The binder covered an open face of β-sheet on S-adenosylmethionine decarboxylase proenzyme from Pseudomonadota. Histidines and other polar residues ran across this surface, between patches of aromatic and aliphatic side chains.

Target sequence: MSATVASYLPCGRHLIADLYGVAAEKLRDASSMEALLRAAAEAAGAHILFSHFHSFDAGQGITGVVLLAESHITIHTWPEHGYAALDIFICGQAQAELALQYIKQSLAATHCELNRIQRGQSKM

Starting minibinder, 69 residues: SQNLTKEEIVEMLVKVFKDENEAIEEYLKEKKEKGEKLGFFSEEQFKFIKKNKAELVESVKKKLKEQKS

Co-folded model of the target and the binder:
Amino acid sequence: MSATVASYLPCGRHLIADLYGVAAEKLRDASSMEALLRAAAEAAGAHILFSHFHSFDAGQGITGVVLLAESHITIHTWPEHGYAALDIFICGQAQAELALQYIKQSLAATHCELNRIQRGQSKM
Amino acid sequence: SQNLTKEEIVEMLVKVFKDENEAIEEYLKEKKEKGEKLGFFSEEQFKFIKKNKAELVESVKKKLKEQKS
Repeated sequence: MSATVASYLPCGRHLIADLYGVAAEKLRDASSMEALLRAAAEAAGAHILFSHFHSFDAGQGITGVVLLAESHITIHTWPEHGYAALDIFICGQAQAELALQYIKQSLAATHCELNRIQRGQSKM
Repeated sequence: SQNLTKEEIVEMLVKVFKDENEAIEEYLKEKKEKGEKLGFFSEEQFKFIKKNKAELVESVKKKLKEQKS
């Protein structure tokens, strides 16, 4: 029942957020990051289909994805720089921003640069 | 009706990452054409992420094979 609005609102925009000032230990813990991003998707009212988070060689960070019905959240981290690259593509502007705010607060990011990008050829 | 096969999960991941890569390519191209300053995330980070996404997809394929019921 989670997708009652999706057929009404066309999806087509990525929120790309650059998160700065995040404690390095939060950016190295793949299990905690997976739980956090899943919780953000749930706070946004999204239905989670699958998630997987992968840690790279010592100190190189995490790449992770949460797949949602016709949507996704991805994150890539650089712990030694306190930086995370977050991509949120969720149907409904308000829902995408709820997920973003949940993640920002949970990571205690000190600065966020947000860019809204029209999905490449999605307008065709 | 809502059950995804292992093959469907992998197919969705590949499509999601391809679409994300294309969006990021357009973002970086637009910044360069406008002469706008890039922050930490630039073409070097993007190249690294593309490699990481490919590795993540392979990690998922391996995990799903190990979940034979």

The binder laid two helices and their connecting loop across the sheet. Helix 1 reached from target F50 and L67 to target I117, the loop met target W78 and Y83, and helix 2 ran back toward target H52. All structures and effects described here came from a predictive model, not from measurement, and real binding may differ.

Each design was made from the template, meaning the best design up to that point. Target residues are labelled as such, and all others belong to the binder.

## Design 1: F40→A + E55→L

Set against the starting template, F40→A + E55→L came out behind in predicted affinity. In the loop, F40 had rested against target W78, H81 and Y83. Alanine kept target Y83 and made a backbone hydrogen bond to target D18, but lost the other rings. Position 55 in helix 2 touched target F56 either way, making the loop the likelier, though unproven, source of the loss.

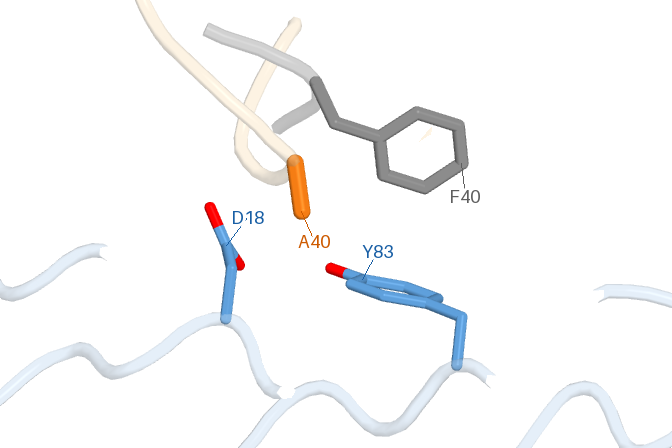
F40→A near target D18 and Y83, with the old binder laid onto the new pose, the old side chain gray, the new one orange and target residues blue. These views use one predicted model apiece and draw its polar contacts as dashes; the text goes by what most predictions agree on, which may be fewer bonds.

## Design 2: F40→S + K63→V

With F40→S + K63→V, the direction of predicted binding was steeply downward. S40 formed hydrogen bonds to target D18 and E113, which probably made a poor exchange for buried aromatic surface. Position 63 in helix 2 only grazed target H52, as lysine or valine, and its share of the loss was unknown.

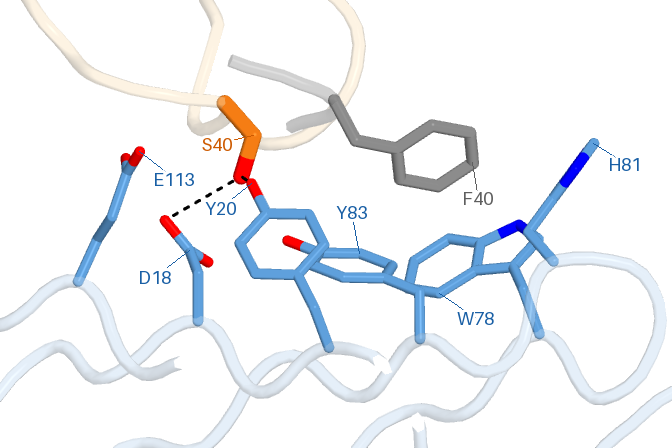
F40→S among target D18, W78, H81, Y83 and E113.

## Design 3: K63→R

After K63→R, the modelled interface was plausibly more stable, and this design became the template. Where lysine had hardly reached target H52, arginine lay against target F50 and H52 and hydrogen-bonded to that histidine and to the backbone of target S51. Its flat guanidinium group can both stack on rings and donate hydrogen bonds, which likely explained the gain.

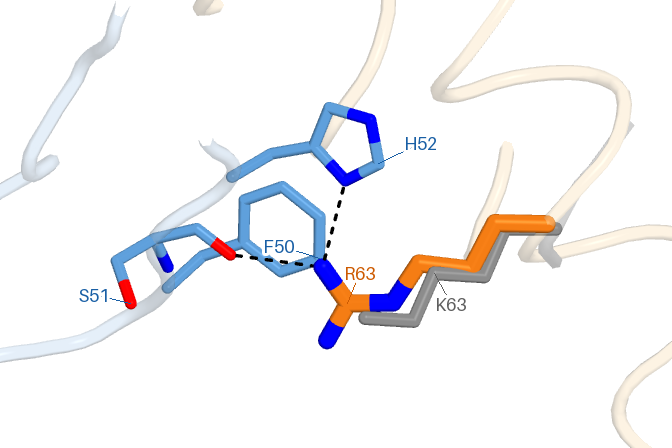
K63→R beside target F50, S51 and H52.

## Design 4: F17→L + F40→V

Carrying F17→L + F40→V, the binder was predicted to interact far more weakly than the template. F17 in helix 1 had touched target V65, and F40 had covered the aromatic patch around target W78. Neither smaller replacement held a steady contact, suggesting that hydrophobicity without sufficient reach was not enough.

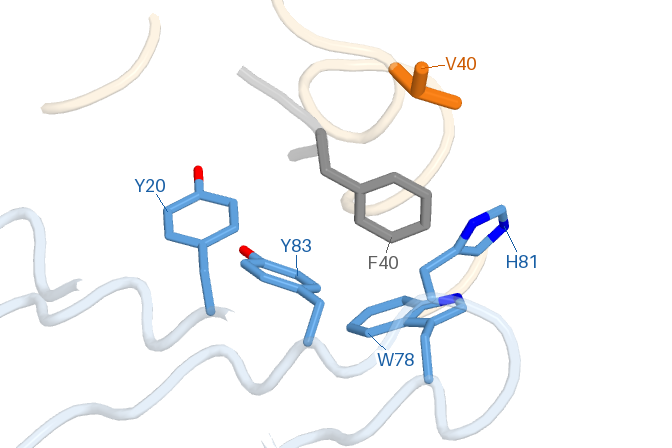
F40→V with target Y20, W78, H81 and Y83.

## Design 5: I9→M

The computed affinity of the I9→M variant fell behind the template's. This helix 1 position still met target F50, but L13 lost target L67 and Y27 lost target I16. Flexible methionine may have seated the helix less firmly than branched isoleucine.

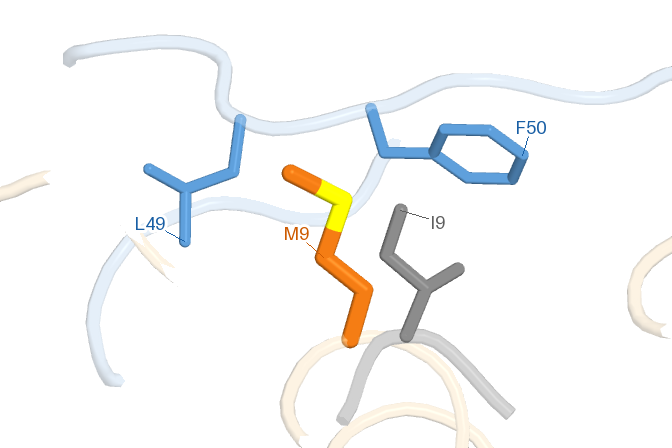
I9→M next to target L49 and F50.

## Design 6: L13→I + Y27→I

For L13→I + Y27→I, predicted binding moved upward, and both helix 1 substitutions entered the template. I13 kept target V65 and L67 and added target F50. I27 gave up tyrosine's hydrogen bond to target D18, retained target I16 and N115, and added target I117. A closer fit to these nonpolar patches was a reasonable explanation, though neither substitution was tested alone.

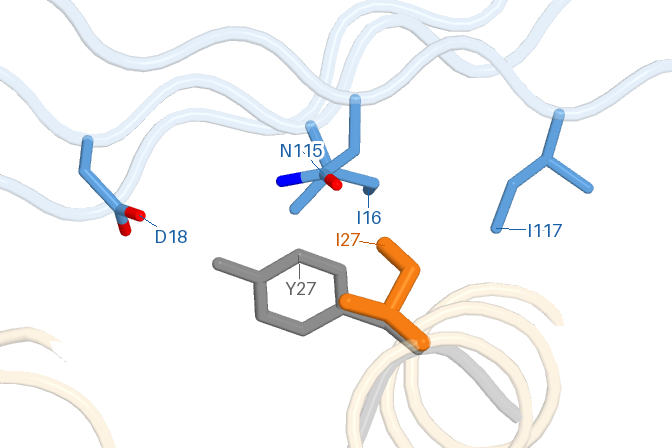
Y27→I with target I16, D18, N115 and I117.

## Design 7: Q45→M + E55→V

The interface modelled after Q45→M + E55→V was plausibly less stable. In helix 2, M45 stayed on target W78, while V55 kept target F56 and added target H54. Elsewhere, F41 lost target A85 and L56 lost target H52, so the extra hydrophobicity may have come at the expense of neighbouring packing.

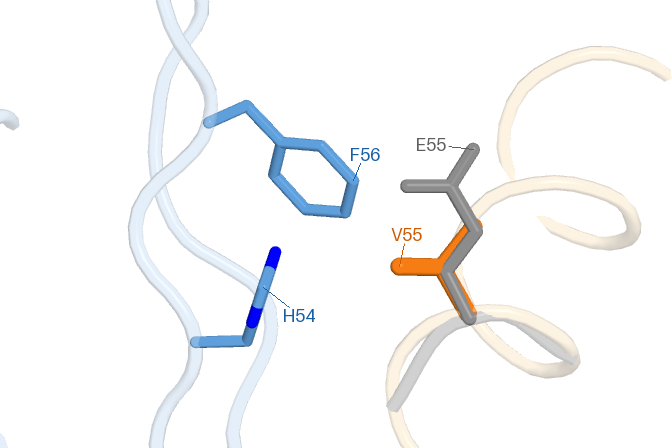
E55→V beside target H54 and F56.

## Design 8: Q45→V + S59→T

With Q45→V + S59→T, the binder formed a weaker predicted interaction than the template did. S59 in helix 2 had hydrogen-bonded to target H52 and H54, and threonine kept only the bond to the former. V45 still touched target W78, but F41 and F48 lost that ring. Both new residues branch close to the backbone, which may have been awkward in this helix.

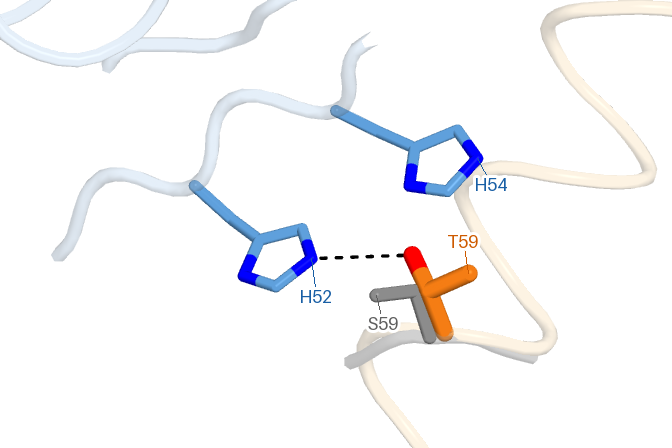
S59→T beside target H52 and H54.

## Design 9: G39→D + L56→F

In expected affinity, G39→D + L56→F trailed the template. G39 in the loop had skimmed target Y20, and aspartate found no steady partner. In helix 2, the new phenylalanine kept target H52, H54 and T63 and traded target G64 for V65, which I13 no longer reached. Crowding by the ring or the loss of glycine's flexibility could have been responsible.

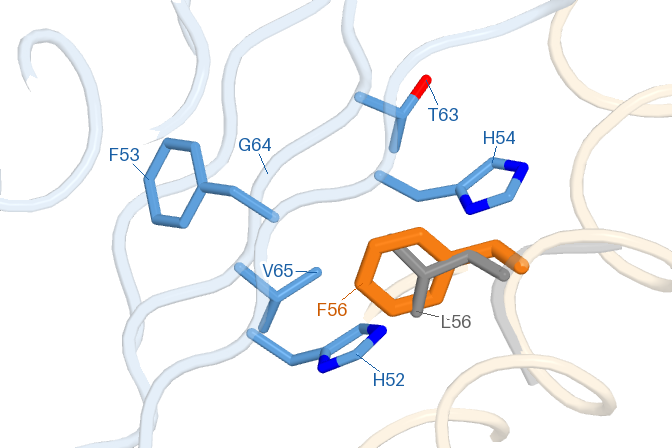
L56→F among target H52, H54, T63, G64 and V65.

## Design 10: E22→L + V60→F

E22→L + V60→F sent predicted binding sharply downward. Leucine removed the salt bridge from E22 in helix 1 to target R119. V60 in helix 2 had nestled against target F50 and H52, whereas phenylalanine only brushed the former, and I13 lost target F50 and V65. The ring was perhaps too bulky for this spot.

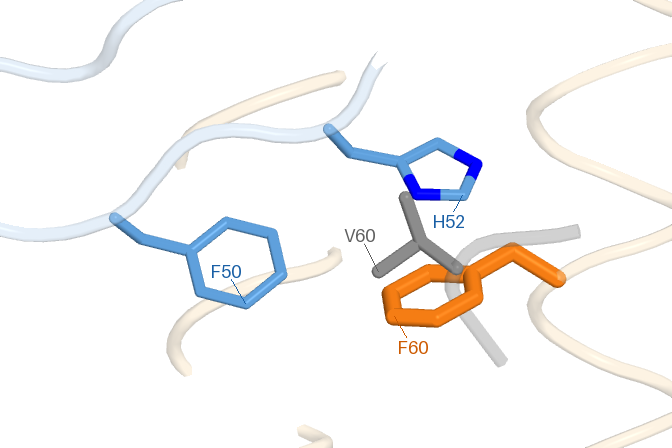
V60→F with target F50 and H52.

## Design 11: E22→S

After E22→S, the predicted interface was plausibly far less stable. Serine could not reproduce glutamate's salt bridge to target R119, which may have mattered. However, the variant could not be placed on the target with confidence, so its contacts and the cause of the drop remained uncertain.

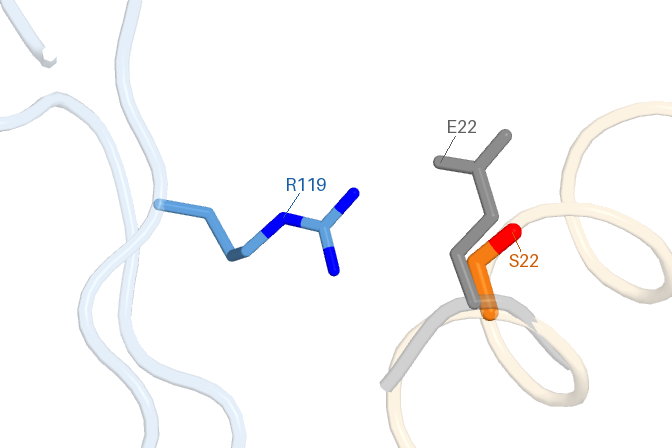
E22→S near target R119, with the variant laid onto the template's pose.

## Design 12: I49→M + K53→Q

Carrying I49→M + K53→Q, the binder was predicted to hold the target more strongly, and both helix 2 substitutions joined the template. Both positions still touched target H76, and position 49 lost target W78, so the contacts did not explain the gain. Removing a positive charge beside a histidine was one untested possibility.

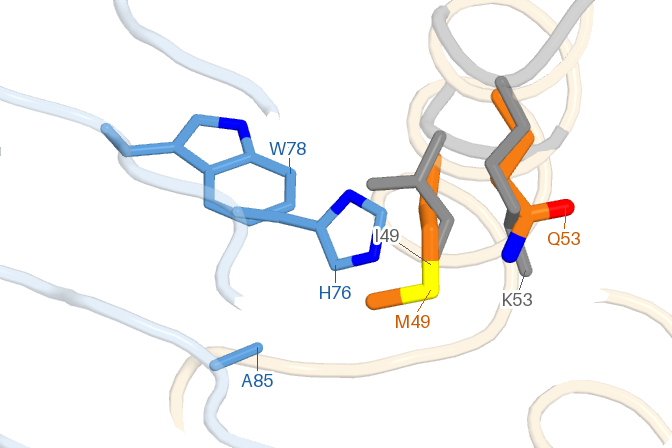
I49→M + K53→Q with target H76, W78 and A85.

## Design 13: F41→M

The F41→M variant came out about even in predicted affinity, and the template stayed as it was. In the loop, methionine kept target W78 and Y83 but lost target A85, while F40 gained target Y20 and M49 gained target W78. Such adjustments may have made up for the missing ring.

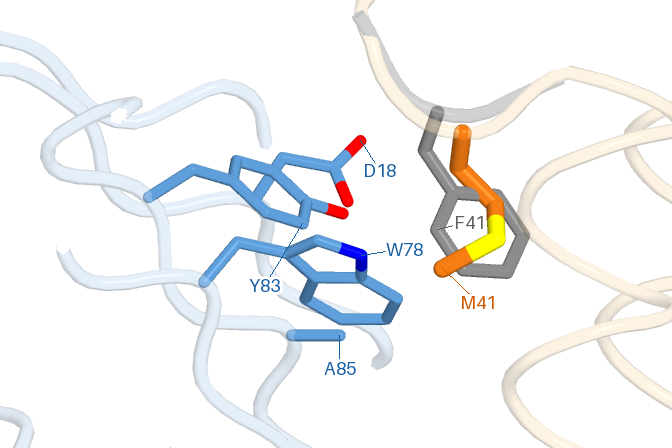
F41→M among target D18, W78, Y83 and A85.

## Design 14: F40→L + V60→A

For F40→L + V60→A, computed binding pointed downward. L40 made only glancing contact with target Y20 and Y83, and neighbouring F41 lost target W78 and A85. A60 stayed on target H52, adding a backbone hydrogen bond, but no longer reached target F50. Both substitutions withdrew from aromatic surface, and either could have contributed.

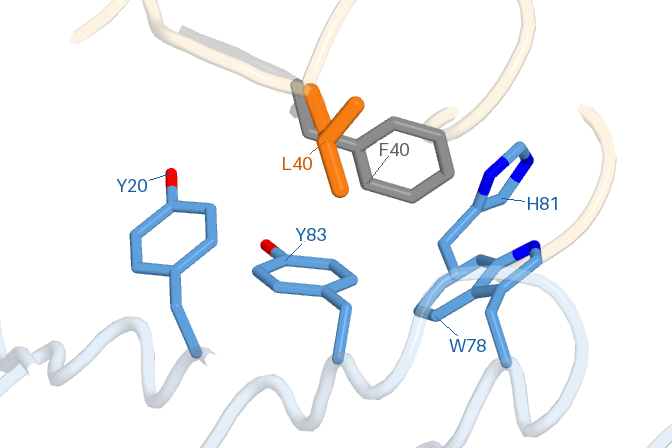
F40→L with target Y20, W78, H81 and Y83.

## Design 15: D19→S

The modelled interface after D19→S was plausibly as stable as before, and the substitution was not kept. In the template, D19 in helix 1 merely skirted target H14 and R119. Serine was similarly peripheral beside target H14 and H72, so there seemed little to lose or gain.

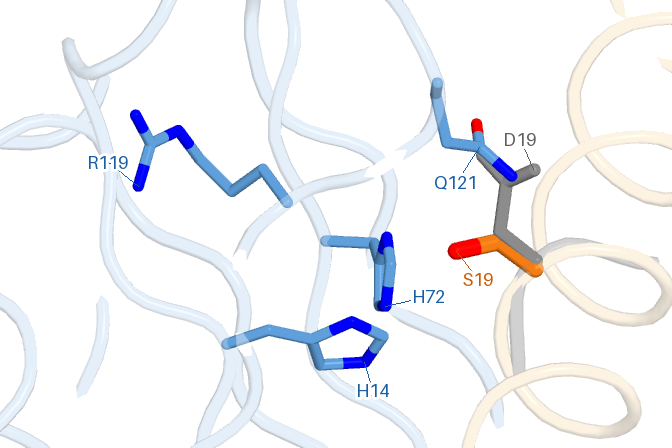
D19→S near target H14, H72, R119 and Q121.

## Design 16: V16→A

With V16→A, the predicted interaction roughly matched that of the template, which was retained. Alanine in helix 1 still touched target H72, so valine's extra bulk appeared dispensable. The salt bridge from E22 to target R119, absent from the current template, reappeared without a net benefit.

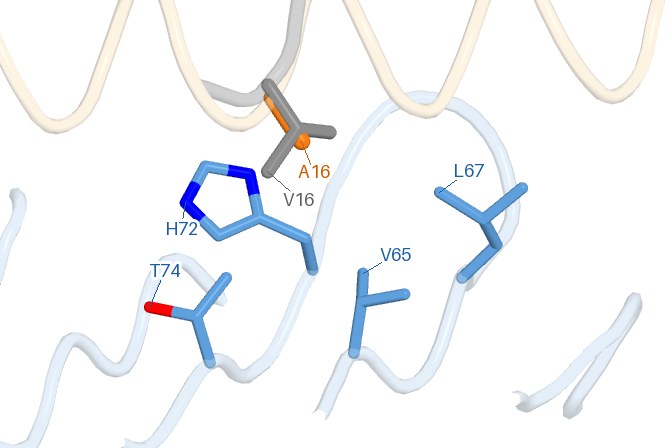
V16→A with target V65, L67, H72 and T74.

## Design 17: S69→Q

The expected affinity of S69→Q came out about level with the template's, and serine stayed. Neither residue made steady contact with the target from the binder's C-terminus, consistent with the lack of effect.

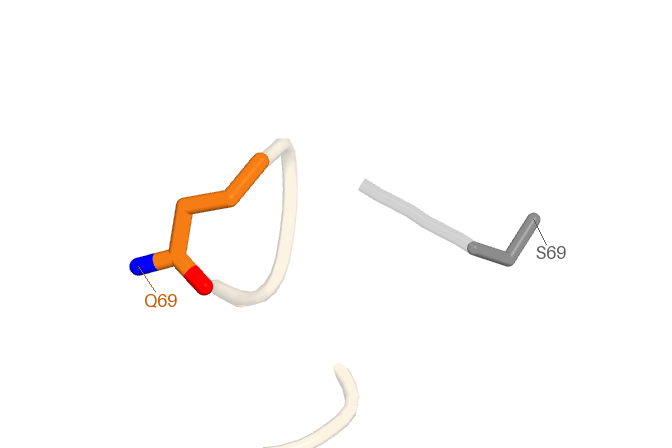
S69→Q, with the old binder laid onto the new pose and no target residue near enough to draw.

## What the target wanted

The best overall was design 12, which carried L13→I + Y27→I + I49→M + K53→Q + K63→R. Its interface was modelled with confidence, and its predicted binding was far better than at the start.

Final sequence: SQNLTKEEIVEMIVKVFKDENEAIEEILKEKKEKGEKLGFFSEEQFKFMKKNQAELVESVKKRLKEQKS

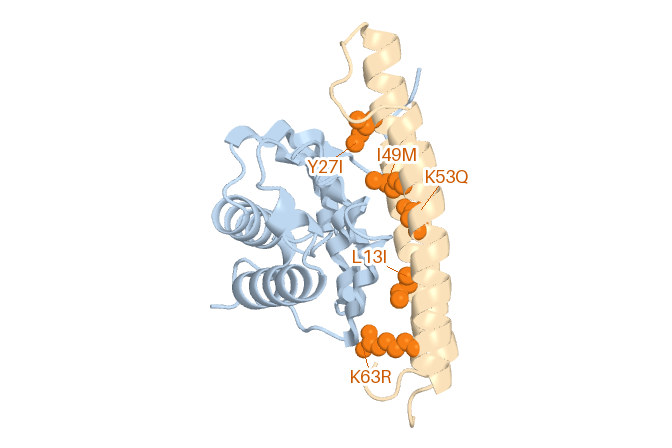
The final complex, with the target pale blue, the binder pale orange and side chains that differ from the start as orange spheres.

Around target F50, V65 and L67, the predictions favored compact, branched hydrophobic residues: I9, I13 and V60. Beside them, they favored hydrogen bonding from R63 and S59 to the strand bearing target H52, with L56 lying against the sheet. Arginine at 63 was the only gain traced to a single substitution. The others came in pairs: I13 with I27, the latter on target I16, and M49 with Q53, both uncharged and next to target H76.

The aromatic patch of target W78, H81 and Y83 appeared to want F40. Every design that replaced it fared worse in prediction, although each carried a second substitution. Glutamate was also preferred at 22, near target R119, even though its salt bridge came and went. Methionine at 41, alanine at 16, serine at 19 and glutamine at 69 were tolerated.

The predictions argued against methionine at 9 and serine at 22. On the weaker evidence of paired substitutions, they also argued against shrinking F17 or F40, placing large rings at 56 or 60, trimming 60 to alanine, and making 45 or 55 hydrophobic.